# Mutations of a minibinder against a GntR family transcriptional regulator

The target was a GntR family transcriptional regulator.

Target sequence: MPPNSFASLNVEPVSTVDRVADELRRALFEGEIEPGTPLREVALATSLGVSRSTVREALGALVADGLVDRVANKGTVVHALTPEGISDICRARLVLEAAGIDAWANASEEARAAVRAAQAEFTRLTRNPVTAQELTAAHLDIHRSIAALTESPRLVATAEALYAEIRLALAHLDRVRGNTTEQAHAHGDLLELLEGGHLDEARAALVEHLAGAEESLMESVQPLG

Starting minibinder: RRRKLTAEDRRVIRLFLDEINDLLERLRRALADGASDEEIAAILNAIVDVYLAMYEFVKRARR

Folding the sequences together gives this model.
């Protein structure tokens, strides 16, 4: 038999790249590194005590996450929302999430159960502090689960892309405002309206929630008032 | 700066909600009757337009 060309393959445990990426994610979600900040490879490598190539690979993971962007002549930059982007994202969210609300009565029991589970998990996490990244992910998972009532994987993937763009700003707002218990109550109220068949009230609650979210996001990027 | 929605604002929101319900009923009938793709798309676009109009109204009312 020919030599096994794969015989020398080896897999290291949790890589240094993964540890650097996780630390950068933590710093972003905790607000230690602000949106729009250039992420200089040499400076990060020096500060973290790792090779420049390790930093480059970790930043690649953050680009794949949508947390940082490669920008011509600026290198890698922490993702920052524009007012135009916020408006467009929130309009798109309304369309997708409203379609979910309108699908509630005809959605499968599995899809409705997923909304209940996402709500319960977010509520649990607001009472049992975890990382900002985990709390924000659970918050957005409620909205993803509502969009998933459409039972369209393509629509859900579209919603997930929108959520990826706003998750740092949302994490900042959740931390600074300290209102995550209030957010859990508001989403719980929406779920109660759906469960009771009060679809008009659920539609209005969604619209008001998203309007408030847009206002908060706009304030976070345009403190000109 | 956020303002609570007034009773008049809520009446306007109800008009949007009534229109959404009417359009959803039209969609249900059109689907049952085998309406053309063009007619279905027009109803769907109308529903989206009403949601977006209600959204813009709510944003302005809260200012």
């Amino acid at each position: 038999m020919p030599p096994n060309s794969f015989a020398s393959l080896n897999v290291e445990p949790v890589s240094t790249v993964d540890r650097v990426a996780d630390e950068l994610r933590r710093a972003l979600f905790e607000g230690e590194i602000e949106p729009g900040t250039p992420l200089r490879e040499v400076a990060l490598a020096t500060s973290l005590g790792v090779s420049r190539s390790t930093v480059r690979e970790a930043l690649g993971a953050l680009v794949a996450d949508g947390l940082v962007d490669r920008v011509a002549n600026k290198g890698t930059v922490v993702h920052a929302l524009t007012p135009e982007g916020i408006s467009d994202i929130c309009r798109a969210r309304l369309v997708l999430e409203a379609a979910g609300i309108d699908a509630w009565a005809n959605a499968s029991e599995e899809a409705r159960a997923a909304v209940r589970a996402a709500q319960a998990e977010f509520t649990r996490l607001t009472r049992n502090p975890v990382t900002a990244q985990e709390l924000t992910a659970a918050h957005l998972d409620i909205h993803r689960s509502i969009a998933a009532l459409t039972e369209s994987p393509r629509l859900v993937a579209t919603a997930e892309a929108l959520y990826a763009e706003i998750r740092l700003a949302l994490a900042h707002l959740d931390r600074v405002r300290g209102n995550t218990t209030e957010q859990a109550h508001a989403h719980g109220d929406l779920l109660e309206l759906l469960e009771g068949g009060h679809l008009d009230e659920a539609r209005a609650a969604l619209v008001e929630h998203l309007a408030g979210a847009e206002e908060s996001l706009m304030e976070s990027v345009q403190p000109l008032g | 700066r956020r303002r609570k929605l007034t009773a008049e604002d809520r009446r306007v929101i109800r008009l949007f909600l009534d229109e959404i319900n009417d359009l959803l009923e039209r969609l249900r009938r059109a689907l049952a009757d085998g309406a053309s793709d063009e007619e279905i798309a027009a109803i769907l676009n109308a529903i989206v337009d009403v949601y977006l109009a209600m959204y813009e109204f709510v944003k302005r009312a809260r200012r």

All structures and binding effects described here were computed rather than measured.

## Step 1: R2K/L17F

The R2K/L17F variant was predicted to bind far less tightly than the starting design, which remained the running best. In the binder's N-terminal loop, R2 had formed a salt bridge with target E215, whereas lysine paired with E219. On helix 1, F17 kept leucine's packing against target D200 and R203 and added A204. Binder M54 and Y55 both lost touch with target V207, so the larger ring may have unsettled helix 2.

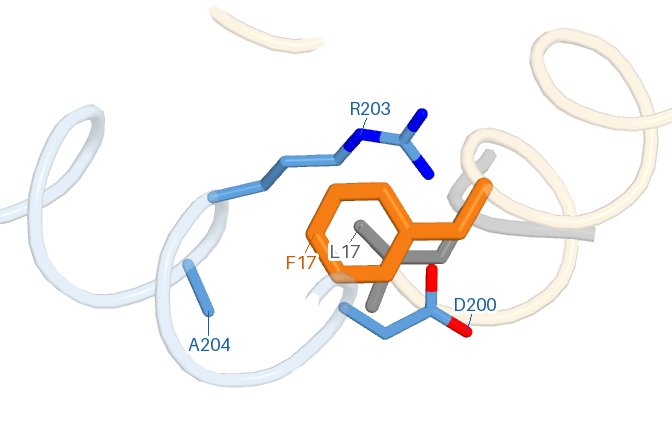
L17F beside target D200, R203 and A204, with the old side chain in gray, the new one in orange and target residues in blue. Here and below, any dashes link polar atoms that lie close in one sampled model; a bond that most other predictions lack is treated as absent in the text.

## Step 2: Y55V/R62Y

With Y55V/R62Y, predicted binding was much looser, and no reliable complex emerged. On helix 2, Y55 had packed against target L94, V207, L210 and A211 while hydrogen-bonding to E214 and the L210 backbone. Valine has neither that reach nor a hydroxyl. R62Y also removed the charge that had paired with target E215, so either change could have been responsible.

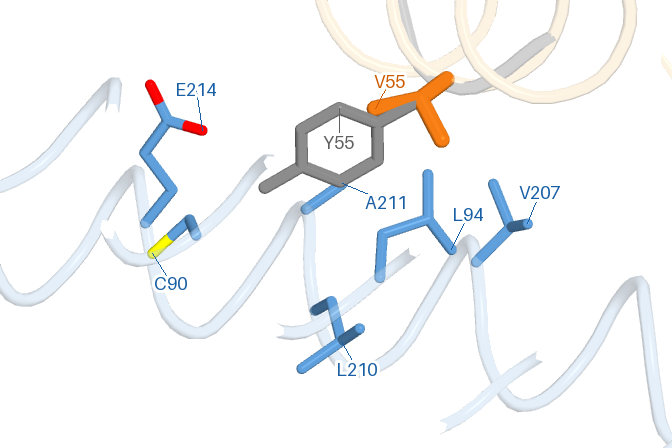
Y55V laid onto the earlier pose, near target L94, V207, L210, A211 and E214.

## Step 3: R10Y/L17Y/L24Y

Together, R10Y/L17Y/L24Y appeared to disfavor binding in the model. All three helix 1 tyrosines found partners on the target. Y10 replaced a salt bridge to E208 with a hydrogen bond, Y17 bonded to the D200 backbone and packed against A204 instead of R203, and Y24 bonded to D102, which leucine had only grazed. These contacts did not readily explain the decline.

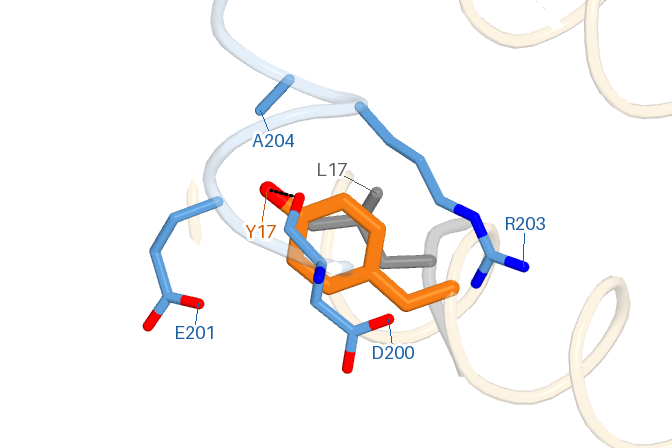
L17Y with target D200, E201, R203 and A204.

## Step 4: I20Y/K59L

For I20Y/K59L, computed affinity was far lower than for the running best. On helix 2, L59 still rested against target A211 and E214 but lacked lysine's salt bridge to E214. On helix 1, I20 had scarcely reached target R203, whereas Y20 packed against it and hydrogen-bonded to D102. Binder Y51 lost its own hold on D102, suggesting that the new tyrosine had displaced an existing interaction.

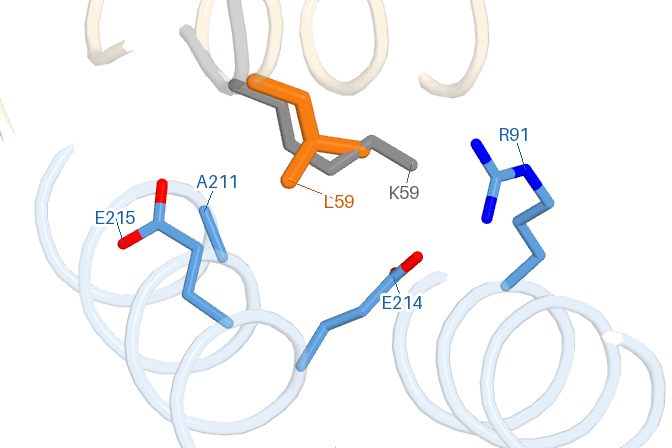
K59L with target R91, A211, E214 and E215.

## Step 5: I13F/Y51W

The binder bearing I13F/Y51W was expected to engage the target much less tightly. On helix 2, Y51 had lain against target L94, A98, D102 and R203, hydrogen-bonding to the last two. Tryptophan kept the packing and added V207 but lost the R203 bond, perhaps because its ring NH can only donate, whereas a hydroxyl can also accept. On helix 1, F13 pressed against target A204 and V207, where isoleucine had merely brushed A204. The salt bridges from binder R2 and R10 also disappeared.

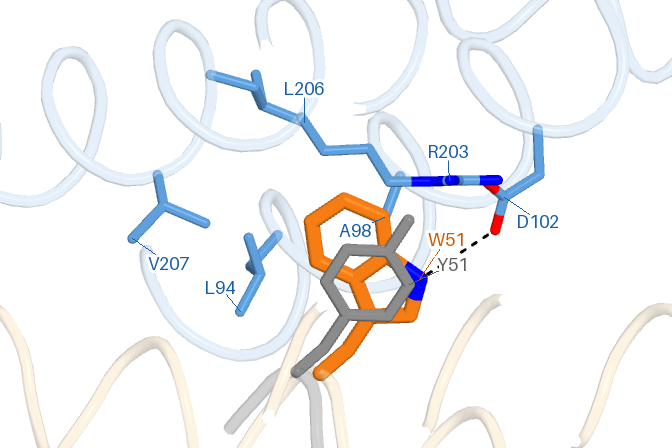
Y51W among target L94, A98, D102, R203, L206 and V207.

## Step 6: L5H/Y51A/R62H

Once L5H/Y51A/R62H was introduced, the design became a far weaker predicted binder, with no dependable placement on the target. Alanine removed both the ring and the hydroxyl of Y51. Histidines replaced the loop leucine that had leaned on target E208 and the arginine that had paired with E215. Histidine is mostly uncharged at neutral pH, making it a doubtful substitute in a salt bridge.

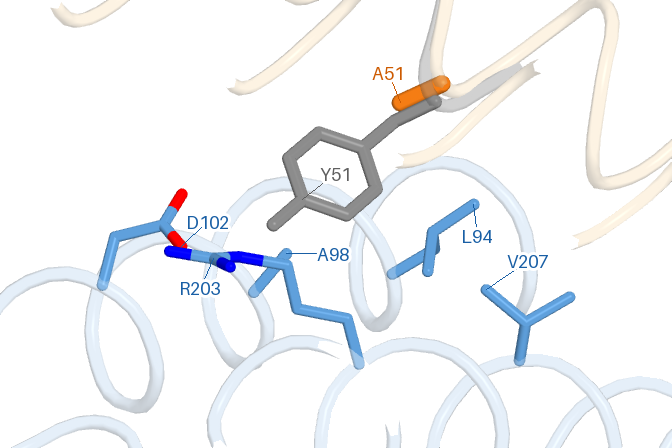
Y51A superposed on the earlier pose, with target L94, A98, D102, R203 and V207.

## Step 7: L5F/L17R/V58A

The L5F/L17R/V58A variant was predicted to bind far less tightly, and its position on the target was uncertain. Binder L5 had packed against target E208, as had V58, which also touched V207. Alanine would have covered less of this patch. Arginine at binder position 17 could in principle pair with target D200, but would also face the positive R203.

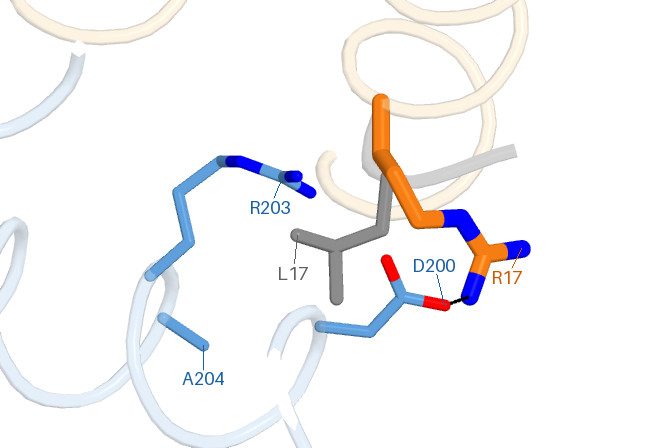
L17R near target D200, R203 and A204.

## Step 8: R2E/Y51L

With R2E/Y51L, modelled binding was much looser, and no trustworthy complex was obtained. Glutamate at binder position 2 removed a possible repulsion from target R177, but introduced a negative charge where arginine had paired with E215. Leucine at position 51 remained hydrophobic yet could not hydrogen-bond to target D102 or R203.

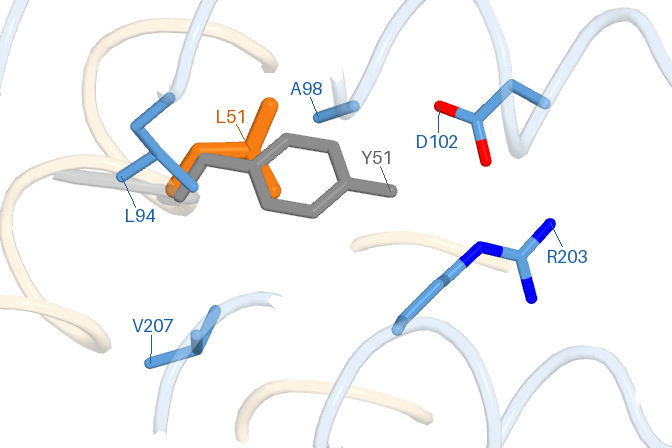
Y51L placed on the earlier pose, with target L94, A98, D102, R203 and V207.

## Step 9: Y51L/L52F/E56R

As a set, Y51L/L52F/E56R strongly disfavored predicted binding and left the binding mode unresolved. Besides removing the tyrosine again, it altered both helix 2 residues that had met target R91. L52, which had packed against that arginine, became bulkier, and E56, its salt-bridge partner, became a positive residue likely to repel it.

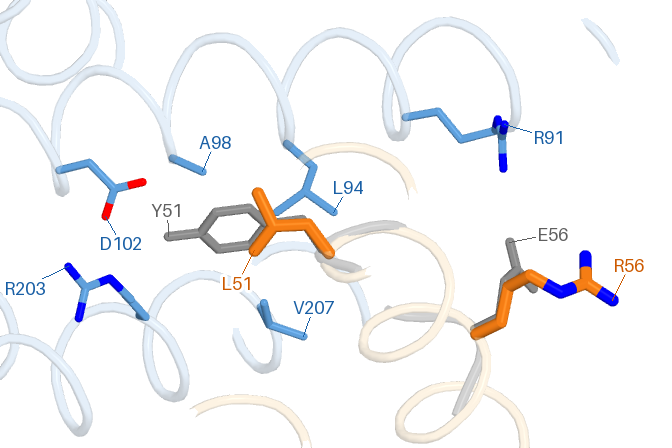
Y51L and E56R laid onto the earlier pose, with target R91, L94, D102 and R203.

## Step 10: Y51N/L52Q/Y55L

For Y51N/L52Q/Y55L, expected affinity was far lower, again without a credible docked structure. Both helix 2 tyrosines were gone. Asparagine was polar but probably too short to span target L94, D102 and R203, while leucine at binder position 55 could not bond to target L210 or E214. Glutamine also replaced the greasy surface that L52 had offered target R91.

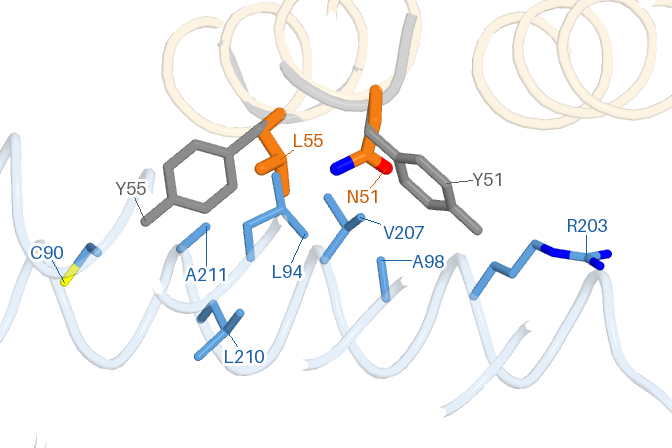
Y55L and Y51N superposed on the earlier pose, near target L94, A98, R203, V207 and L210.

## Step 11: M54Y/Y55F/K59F

The binder bearing M54Y/Y55F/K59F was predicted to engage the target much less tightly and could not be placed with confidence. F55 retained the ring, but losing its hydroxyl along with the charge of K59 removed the binder's polar links to target E214. A rigid tyrosine also replaced the flexible M54 beside target V207, so the cost of the hydroxyl was not isolated.

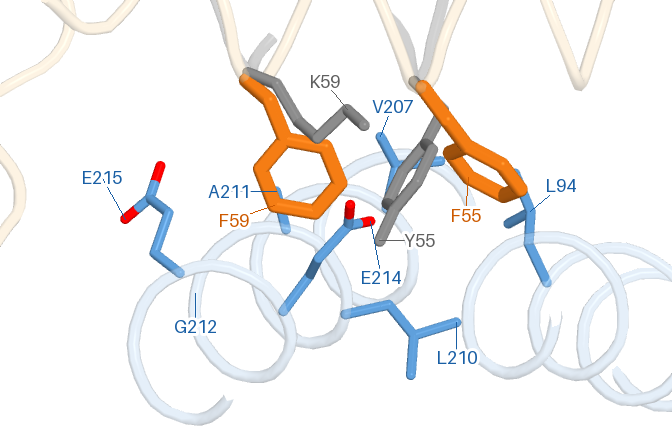
Y55F and K59F set on the earlier pose, with target L94, V207, L210, A211 and E214.

## Step 12: Y51F/K59Y

Once Y51F/K59Y was introduced, the design became a far weaker binder in the model, with no settled orientation. F51 lacked the hydroxyl that had bonded to target D102 and R203, and Y59 lacked the charge that had paired with E214. Every replacement at either position had accompanied a large decline, suggesting that their polar groups mattered, although none was tested alone. The starting design was still the running best.

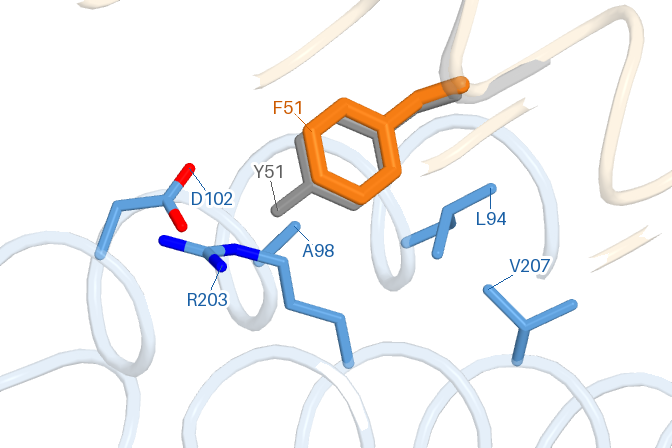
Y51F laid onto the earlier pose, among target L94, A98, D102, R203 and V207.

## Step 13: R2H/R10Y/E56D

The R2H/R10Y/E56D variant was predicted to bind more tightly and became the running best. H2 gave up arginine's salt bridge to target E215 but packed against that residue, hydrogen-bonded to E219 and no longer held a positive charge near R177. Y10 exchanged the salt bridge to target E208 for a hydrogen bond and packing, while the shorter D56 preserved the pairing with R91. No mutation could be credited individually, and R10Y had also appeared in the poorer variant of step 3.

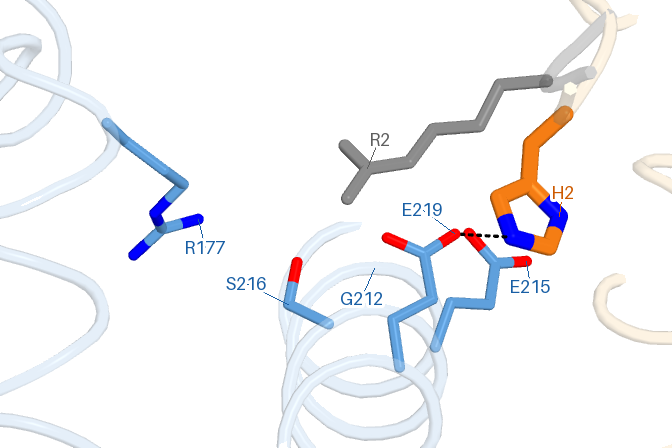
R2H with target R177, G212, E215, S216 and E219.

## Step 14: L5F/R14N/R62Y

With L5F/R14N/R62Y, predicted binding was much looser than for the new running best. On helix 1, R14 had formed a salt bridge with target D200 in that design, but asparagine made no lasting contact. Y62 packed against target A211, G212 and E215 without arginine's salt bridge. F5 still touched target E208, although binder Y10 lost its hold there. The added packing apparently did not offset these polar losses.

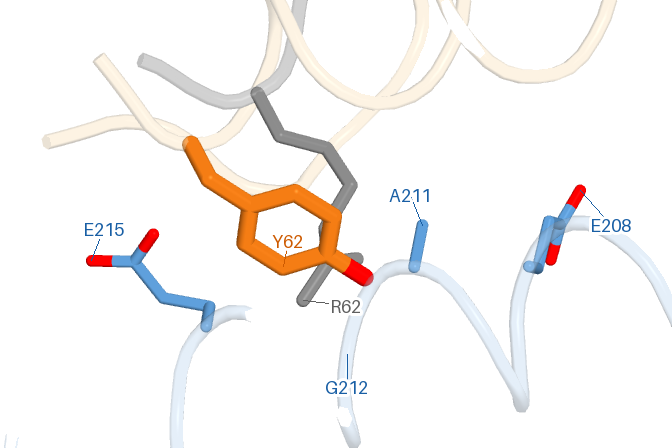
R62Y with target E208, A211, G212 and E215.

## Step 15: L24M/D56F/R62D

In combination, L24M/D56F/R62D appeared strongly unfavorable for predicted binding. M24 packed against target D102 much as leucine did in the running best. The likelier causes lay on helix 2, where F56 touched target R91 without a salt bridge and D62 turned an attraction to target E215 into a meeting of negative charges.

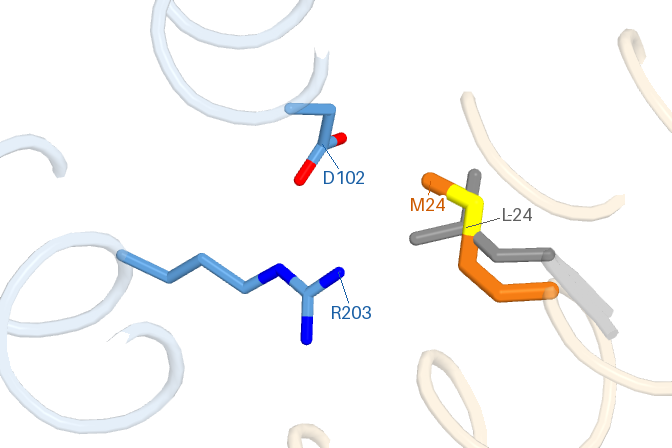
L24M beside target D102 and R203.

## Step 16: H2N/I13F

For H2N/I13F, computed affinity was far lower. N2 still touched target E215 but lost histidine's hydrogen bond to E219. F13 spread across target A204, V207 and E208, while binder K59 slipped away from A211. As in step 5, phenylalanine gained contacts in a poorer variant, hinting that this position had little room for a ring.

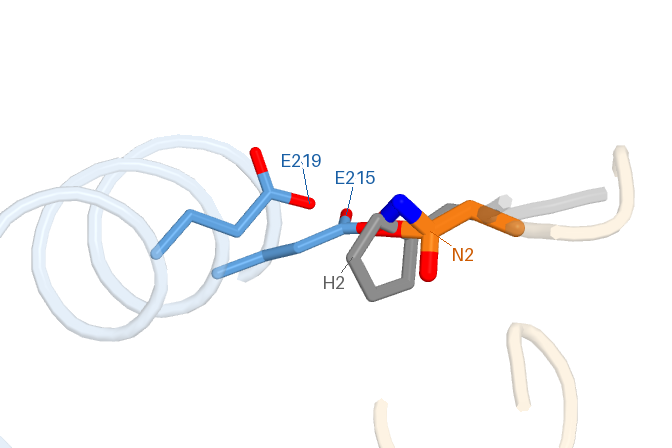
H2N with target E215 and E219.

## Step 17: V58M/R62K

The binder bearing V58M/R62K was expected to engage the target less tightly. M58 kept valine's contacts with target V207 and E208 and extended to A204. K62 remained positive but moved its salt bridge from target E215 to E208, and binder Y10 lost its contacts with E208. The new side chains may have crowded the tyrosine out.

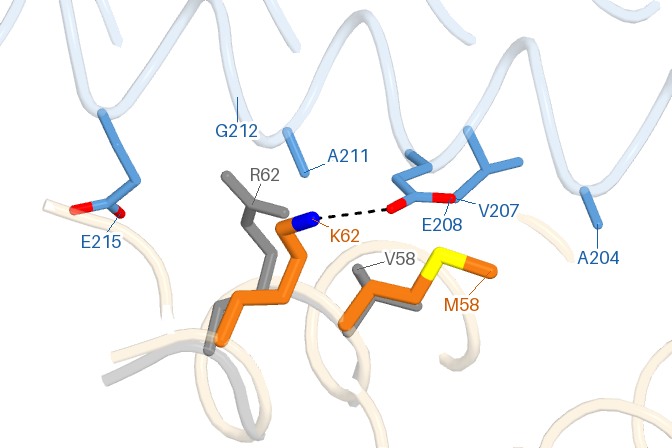
V58M and R62K with target A204, V207, E208, A211 and E215.

## Step 18: R14Q/L31Q

Once R14Q/L31Q was introduced, the design became a tighter predicted binder, and both mutations were retained. Q14 replaced arginine's packing and salt bridge at target D200 with a hydrogen bond, reaching a partner that the shorter asparagine had missed in step 14. Helix 1 position 31 made no persistent target contact as either leucine or glutamine. The contacts therefore left the gain unexplained.

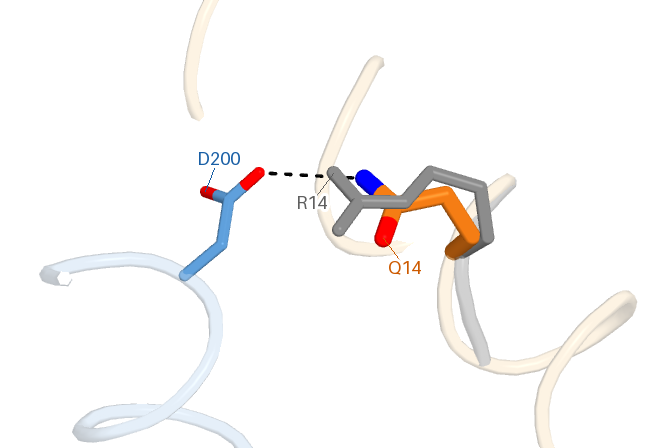
R14Q beside target D200.

## The final design

The best design overall carried R2H/R10Y/R14Q/L31Q/E56D from steps 13 and 18. It was predicted to bind better than the starting design, through a confidently modelled interface.

Final minibinder: RHRKLTAEDYRVIQLFLDEINDLLERLRRAQADGASDEEIAAILNAIVDVYLAMYDFVKRARR

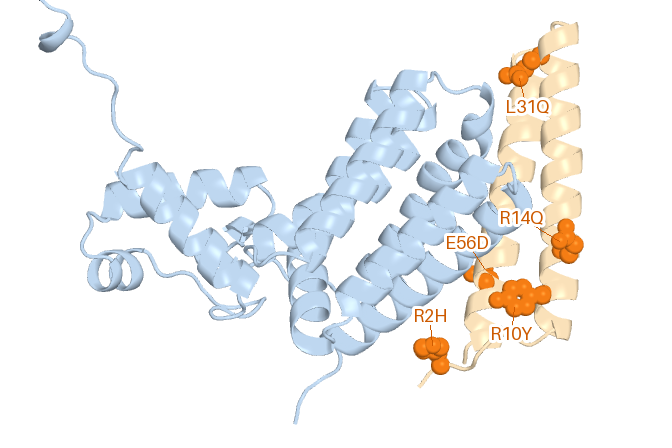
The final complex, with the target in pale blue, the binder in pale orange and side chains that differ from the start as orange spheres.

## What the predictions favor at this target

Because mutations were always combined, preferences at individual positions remained inferences. The predictions most consistently favored tyrosines at binder positions 51 and 55, where rings met a partly hydrophobic surface and hydroxyls reached its polar edges. Y51 bonded to target D102 and R203, and Y55 to E214 and the L210 backbone. Binder V48, L52, M54 and V58 supplied the surrounding packing against target R91, V95, V207 and E208.

Around this core, the favored designs matched the target's charges, with an acid at binder position 56 for target R91, lysine at 59 for E214 and arginine at 62 for E215. On helix 1, they kept L17 and N21 against target D200 and R203, and accommodated neutral hydrogen-bonding residues at 10 and 14, facing target E208 and D200. In the loop, L5 stayed against target E208, whereas H2 was not among the final contacts.

The predictions argued against replacing either core tyrosine, removing or reversing the helix 2 charges, and adding aromatic bulk at binder positions 13, 17 or 20. Extra contacts often came with the loss of existing ones and did not by themselves signal tighter predicted binding.